# A minibinder against a STAS/SEC14 domain-containing protein

The starting design was an 81-residue minibinder modelled against a STAS/SEC14 domain-containing protein from Alphaproteobacteria, possibly a single domain of it.

Target sequence: MPLHWIIDSRTRLVAVTAEGDFTRTDLEAYLRAVDGGGAVAWRKLFDARHGRPAMGQDDMLAVSVLFRGYHQRGPVGALALVVTDAQAERVSRALGVLASADRSMRIFDDLDKARRWIESVPA

Starting binder sequence: MKLKIKDSDKYIIEFDSKGGLKVEAYYDKEEGILYIDIKAYSSKVTGKILAELIDAIIETLEKHGVKVNPKNIIIRFEPVN

Predicted complex (target, then binder):
């Protein structure tokens, strides 16, 4: 039960909450659902504070390939990522693997601040 | 996929598949919002299945005289045990 999400057409926002260990398969299913929901270009709010990636380097690389495929088709939207202070170092390594120069991305430790920022970004 | 209307004074559409996917759509006439709630016993909801489901729900509602504004759709996914 690791990824819970809402695709909201009224606000053009995808809100995701991770709870527990999530795998490459979980993240790929989420990305495919975003595509199937027509929301690839929409803003994303990803609250990972209660989640733990159960993914090694090969898994992270595979996810980055899938993500780059979406990016080549068009914009992928800004990302507000919410993490704990303890997670911040692992997130820095993950972002280095998933690096994209064309995407607005900010990291927060507070969900309300993250939501305020992502809602200020044009949809 | 089986779609049915459960209630004549509101529009409820249910879909239940052998893959552990359970869907309930509810159209709120006063707000003009289509809510789609997806519960899955597996994390293997594919994007193609989701796109086809949304299209089928909208088509079913249109056949019953409901014109859905695509900007007023909210989809929620909750994985289950």

The binder's fifth strand lay alongside a target strand, with Ile73, Ile75 and Phe77 making backbone hydrogen bonds to target Ser9, Ile7 and Trp5, respectively. Nearby, the binder's first helix rested on a target helix around Ala33 and Gly36. All structures and outcomes here came from computational prediction, and real binding may differ.

Each variant was made from the best design so far, the incumbent, and compared with it. Residues belong to the binder unless marked as the target's.

## The first helix and the loop before the fifth strand

The first variant changed Leu50 to Lys and Ala51 to Asn. Both original helix residues rested on target Gly36, and Leu50 also met target Ala33. If tested, this variant should come out far behind the starting design. It had no reliable placement on the target. Small, nonpolar target residues probably offered little to two polar side chains, though neither mutation was tried alone.

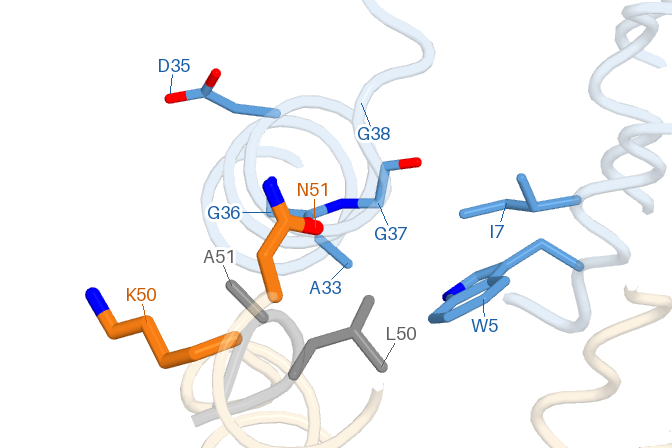
Leu50 to Lys and Ala51 to Asn are overlaid on the earlier pose, old side chains in gray and new in orange, with target residues including Ala33 and Gly36 in blue. Dashes in these pictures mark polar contacts in a single prediction; the text counts only contacts that most of the models share.

Next came Asn72 to Met, at a loop residue that only grazed target Ser9 and Arg10. The mutation was predicted to leave the binder better able to bind. Met72 settled against target Arg10, plausibly because its flexible, nonpolar chain could lie along the arginine's hydrocarbon stem. This variant became the incumbent.

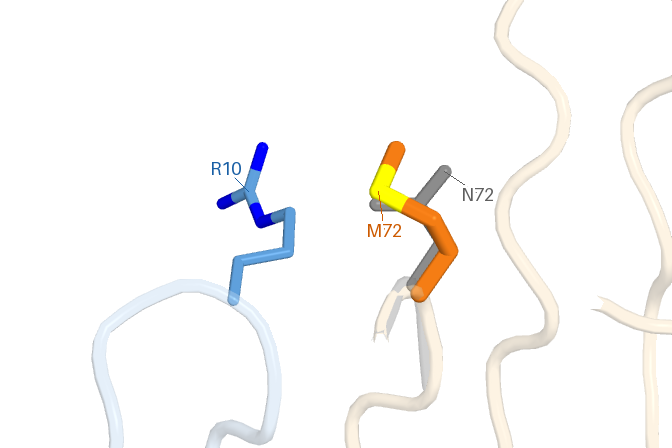
Asn72 to Met is shown beside target Arg10.

## The fifth strand and its surroundings

One variant combined Ile54 to Lys, Ile75 to Thr and Pro79 to Tyr. Ile54 had brushed target Gly36 and Gly37, Ile75 had leaned on target Trp5, and Pro79 had nestled against target Met1, Leu3 and His4. The variant was expected to bind far less avidly than the incumbent. No trustworthy complex emerged. Lost nonpolar packing was a possible cause, but the blame could not be divided.

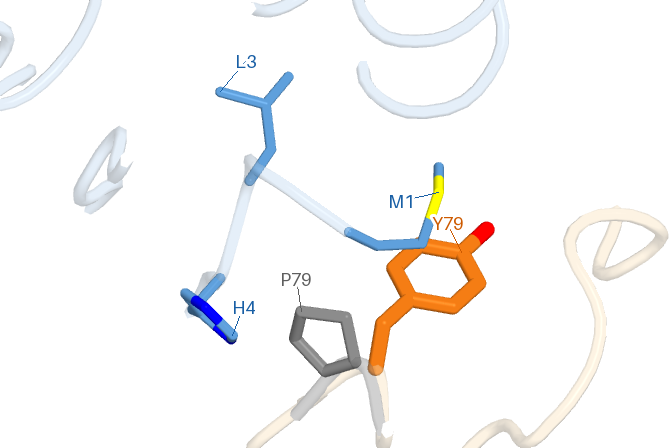
Pro79 to Tyr is shown with target Met1, Leu3 and His4.

Pro79 to Glu, on its own, replaced the ring that lay against target Met1, Leu3 and His4. The prediction put it far behind the incumbent, with no dependable binding position. A charged side chain probably suited this partly hydrophobic patch poorly, and proline's restraint on the backbone may also have mattered.

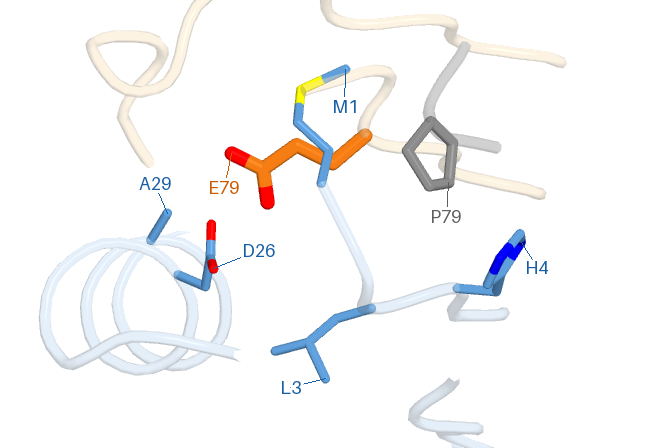
Pro79 to Glu is overlaid on the earlier pose near target Met1, Leu3 and His4.

Ile54 to Ser was paired with Pro70 to Leu. The old contacts were light: Ile54 with target Gly36 and Gly37, and Pro70 with target Ser9. The pair was predicted to leave the binder much less able to bind, and its placement became uncertain. Such faint contacts did not explain the loss; either residue may have supported the binder's own shape.

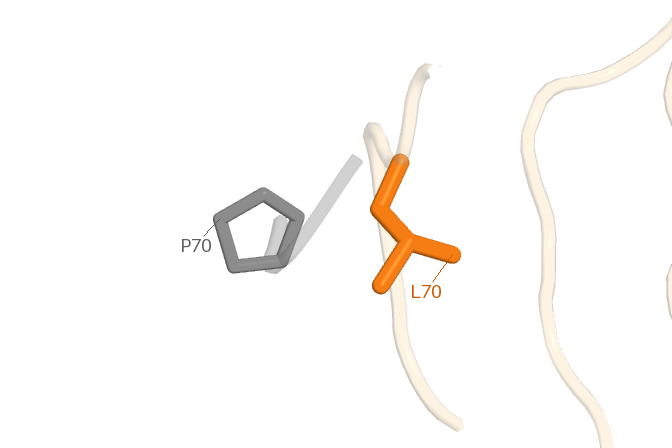
Pro70 to Leu is overlaid on the earlier pose, with no target residue close enough to draw.

Another variant carried Tyr41 to Val, Ile73 to Trp and Phe77 to Leu. Tyr41 had skimmed target Met1, Ile73 had bonded through its backbone to target Ser9, and Phe77 had pressed on target Trp5. Binding was expected to be far less avid than the incumbent's. Trp73 reached target Ile7, Ser9 and Trp42, Leu77 still met target Trp5, and Val41 made no lasting contact. However, Ala51 left target Gly36, and Lys71 lost its backbone bond to target Arg10. The bulky tryptophan may have gained its contacts by displacing the binder, though its effect was not isolated.

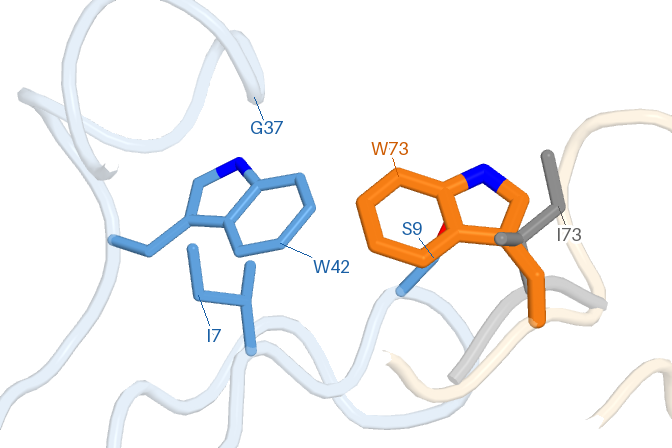
Ile73 to Trp is shown among target Ile7, Ser9, Gly37 and Trp42.

Ile33 to Val shortened a loop side chain that rested on target Arg10. In a test, it should come out about level with the incumbent. Valine only grazed the arginine, suggesting that close packing here contributed little. The incumbent kept Ile33.

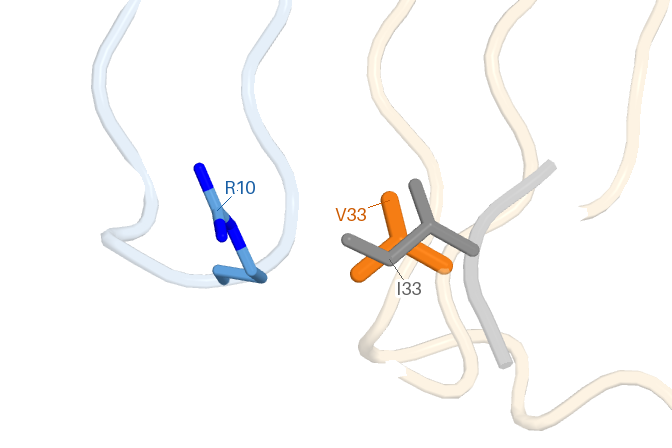
Ile33 to Val is shown next to target Arg10.

Phe77 to Tyr came with Val80 to Ser. Phe77 had lain on target Trp5, while Val80 had no persistent partner. The mutations were predicted to leave the binder less able to bind. Tyr77 preserved the packing and backbone bond with target Trp5 and added target Met1, which Ser80 also brushed. The contacts did not explain the decline, although partly burying a hydroxyl may have carried a cost.

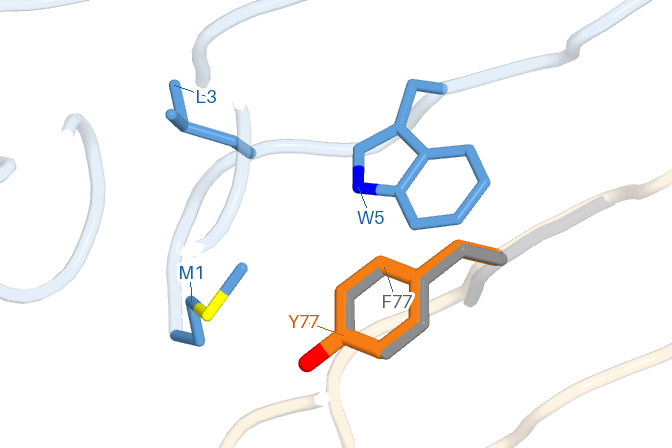
Phe77 to Tyr is shown with target Met1, Leu3 and Trp5.

Ser42 to Leu and Ile73 to Arg altered a loop residue grazing target Met1 and the strand residue bonded to target Ser9. This variant was expected to bind about as well as the incumbent and was not retained. Leu42 packed against target Leu3, Asp26 and Ala29, and Arg73 kept the backbone bonds. Both mutations may have been neutral, or a gain at one may have offset a loss at the other.

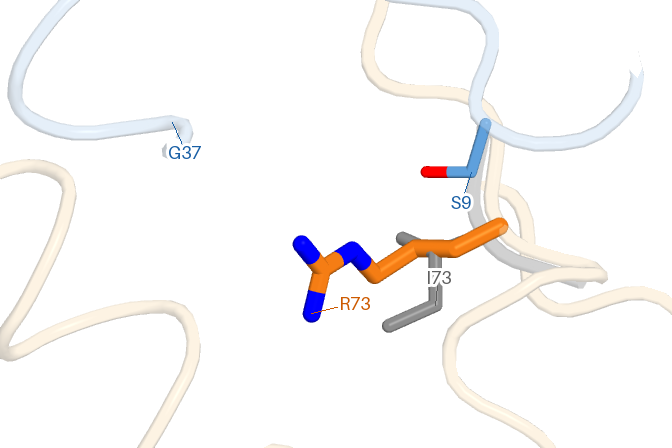
Ile73 to Arg is shown near target Ser9 and Gly37.

Ile74 to Ser replaced a strand side chain lying against target Asp8 and Arg10. If tested, it should fall far behind the incumbent. The binder had no convincing placement. Although both target partners were charged, isoleucine probably covered their carbon atoms and favored the strand conformation, jobs that a small, polar serine would do poorly.

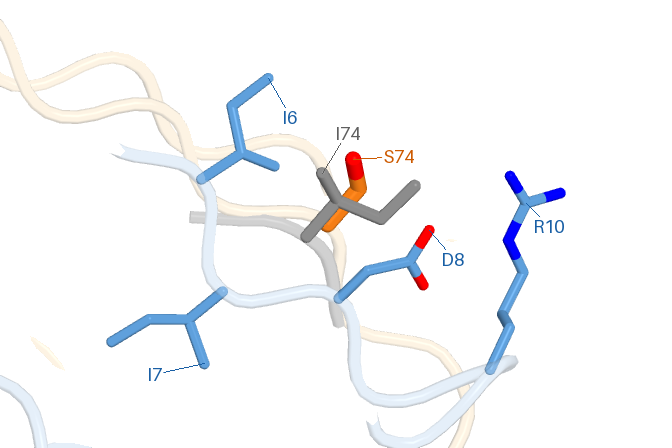
Ile74 to Ser is overlaid on the earlier pose beside target Ile6, Ile7, Asp8 and Arg10.

Glu31 to Lys, Ser43 to Asp and Phe77 to Glu arrived together. Glu31 had no stable contact, Ser43 lightly met target Thr25 and Ala29, and Phe77 sat on target Trp5. The set was predicted to leave the binder much less able to bind, and no credible complex formed. Putting a charge against the tryptophan was a plausible cause, but the other mutations could have contributed.

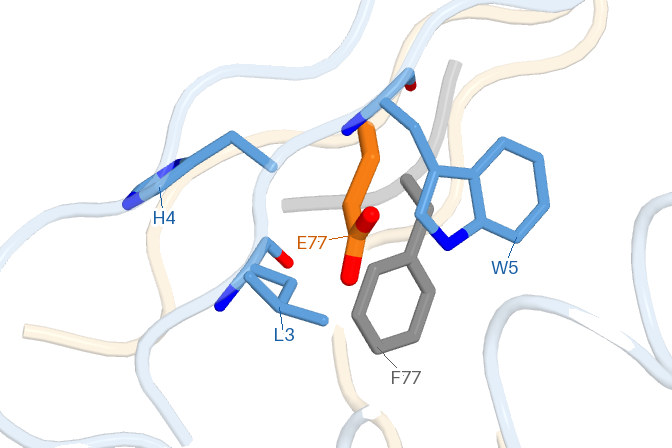
Phe77 to Glu is overlaid on the earlier pose with target Leu3, His4 and Trp5.

Ile73 to His changed only the residue whose backbone bonded to target Ser9. The variant was expected to bind far less avidly than the incumbent and could not be placed reliably. Backbone contacts alone did not explain this. Since the arginine variant had held level and the tryptophan variant had not, rings may have fitted here less easily than open chains.

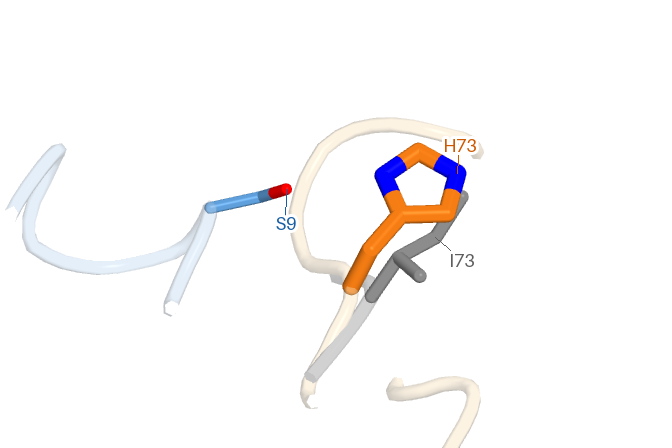
Ile73 to His is overlaid on the earlier pose beside target Ser9.

## The helix face and the ends of the strand

Gly47 to Glu added a side chain where the first helix just reached target Arg32, Ala33 and Gly36. The prediction placed it behind the incumbent. Glu47 formed a salt bridge with target Arg32 but also pressed against the like-charged target Asp35, and Ile75 lost its packing on target Trp5. Repulsion and added bulk probably outweighed the new attraction.

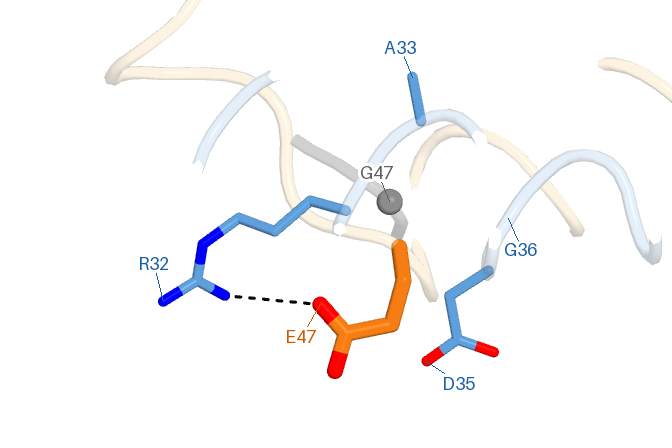
Gly47 to Glu is shown facing target Arg32, Ala33, Asp35 and Gly36.

Pro79 to Thr put a small, uncharged residue in place of the ring against target Met1, Leu3 and His4. It was predicted to leave the binder much less able to bind, with no well-defined position on the target. Charge alone therefore seemed insufficient to explain the glutamate result. Proline's shape or rigidity was a better explanation across all the replacements here.

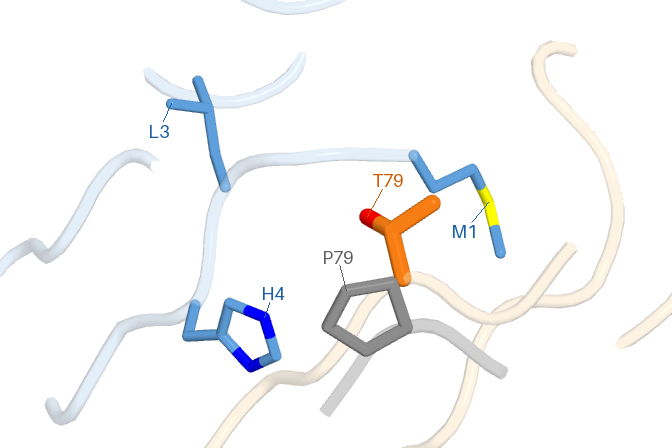
Pro79 to Thr is overlaid on the earlier pose near target Met1, Leu3 and His4.

Met72 to Glu was combined with Asn81 to Ile. Met72 had lain along target Arg10, and the terminal Asn81 had no regular contact. The variant was expected to bind far less avidly than the incumbent, and its docking was uncertain. Glutamate might have paired with the arginine, but nonpolar packing seemed more useful there, with the caveat that Ile81 could also have done harm.

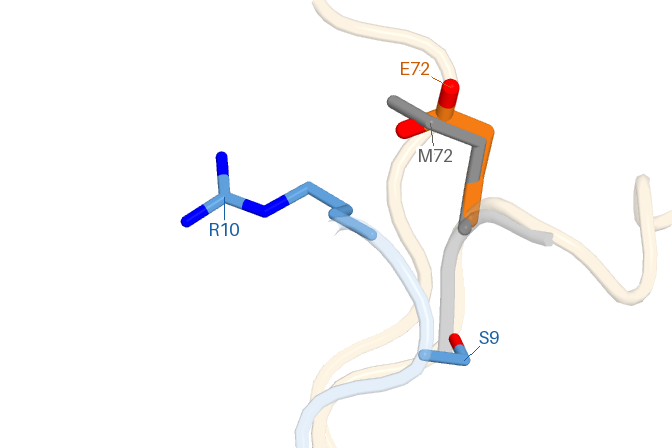
Met72 to Glu is shown with target Ser9 and Arg10.

Val45 to Glu accompanied Lys71 to Asp. Val45, in the helix, had skimmed target Ala29, while Lys71, in the loop, shared a backbone bond with target Arg10. If tested, the pair should come out ahead of the incumbent. Asp71 kept that bond and formed a salt bridge with target Arg12, and both Asp71 and Met72 gained backbone hydrogen bonds to target Ser9. Glu45 had no lasting contact. A better-seated loop was the likely reason, although the mutations were not separated. Both were carried forward.

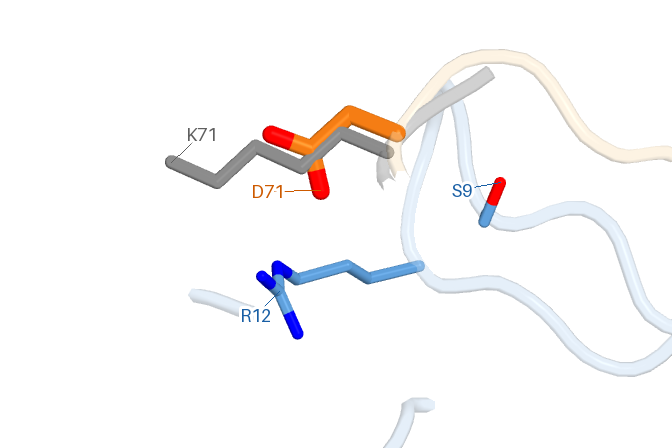
Lys71 to Asp is shown with target Ser9 and Arg12.

Gly47 to Tyr was tried with Ile75 to Val. Gly47 had lightly met target Arg32, Ala33 and Gly36, and Ile75 had packed against target Trp5 while bonding to target Ile7. The pair was predicted to leave the binder less able to bind. Tyr47 covered target Ala29, Arg32 and Ala33, and Val75 kept the strand contacts, but Pro70, Asp71 and Met72 lost their backbone bonds to target Ser9. A bulkier helix face or a smaller strand residue may have shifted the loop.

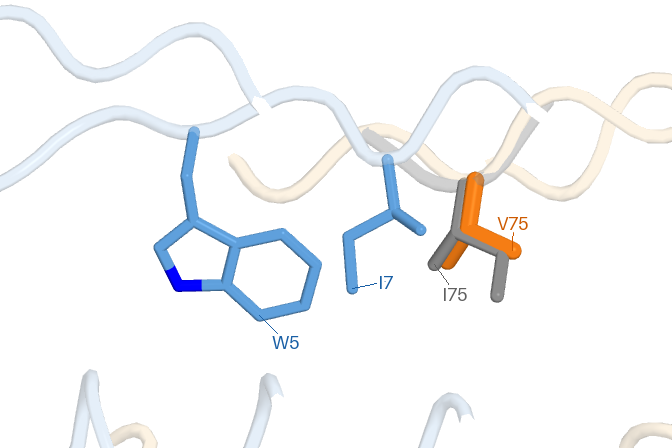
Ile75 to Val is shown beside target Trp5 and Ile7.

Glu14 to Ser, Lys44 to Glu and Pro70 to Thr were made together. Glu14, in the second strand, had no consistent contact, Lys44 grazed target Ala29 and Arg32, and Pro70 made a backbone bond to target Ser9. The variant was expected to bind more avidly than the incumbent and replaced it. Ser14 still had no partner, Glu44 brushed only target Ala29, and Thr70 kept the bond. These contacts did not explain the gain, though removing a positive charge near target Arg32 may have helped.

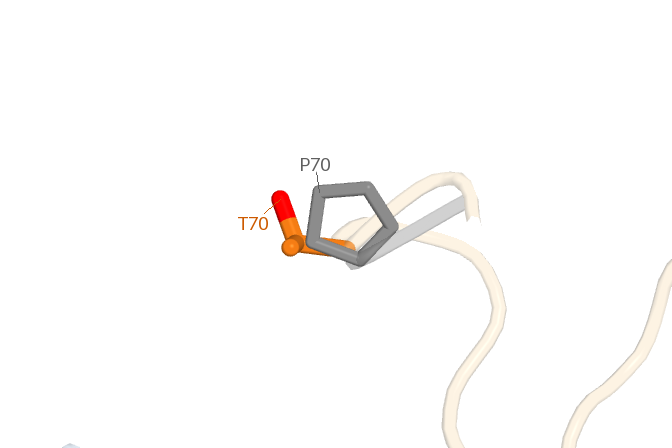
Pro70 to Thr is shown with no target residue near enough to draw.

Leu50 to Val and Phe77 to Leu reduced two hydrophobic side chains. Leu50 had covered target Ala33, Gly36 and Gly37, and Phe77 had met target Met1 and Trp5. In a test, this variant should trail the incumbent. Val50 touched target Trp5 and Ala33 but no longer packed against the glycines, and both Leu77 and Pro79 lacked the packing on target Met1. Ser43 gained packing and a hydrogen bond with target Asp26, apparently too little to replace the lost nonpolar coverage.

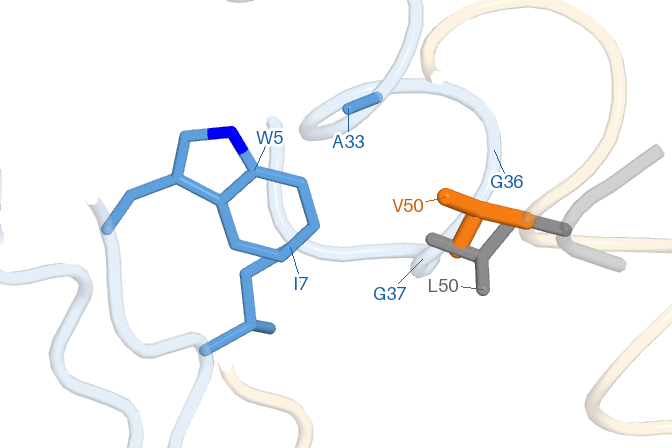
Leu50 to Val is shown among target Trp5, Ile7, Ala33, Gly36 and Gly37.

## The whole interface

The best design carried Glu14 to Ser, Lys44 to Glu, Val45 to Glu, Pro70 to Thr, Lys71 to Asp and Asn72 to Met. It was predicted to bind far better than the starting design, and its interface was modelled with confidence.

Final binder sequence: MKLKIKDSDKYIISFDSKGGLKVEAYYDKEEGILYIDIKAYSSEETGKILAELIDAIIETLEKHGVKVNTDMIIIRFEPVN

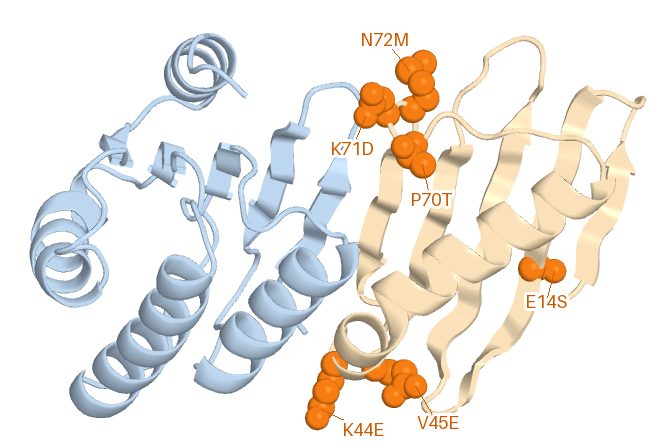
The final complex is shown with the target in pale blue, the binder in pale orange and the side chains that differ from the start as orange spheres.

The predictions favored a binder that paired its strand with the target's and backed that pairing with nonpolar side chains: Ile74 against target Asp8 and Arg10, Ile75 and Phe77 on target Trp5, and Pro79 against target Met1, Leu3 and His4. Single mutations supported Ile74 and Pro79 directly, whereas the case for Ile75 and Phe77 rested on combinations. On the helix, the favored arrangement was glycine at position 47 and, again judging from combinations, leucine at position 50 over the target's alanine and glycines.

In the loop, the predictions favored Met72 against target Arg10 and a backbone positioned to bond with target Ser9. Acidic residues at positions 44, 45 and 71 accompanied gains, although the salt bridge to target Arg12 was not among the final contacts. The predictions argued against polar or charged replacements at the main packing positions, rings at position 73, and added bulk that won local contacts while loosening the strand or its loop.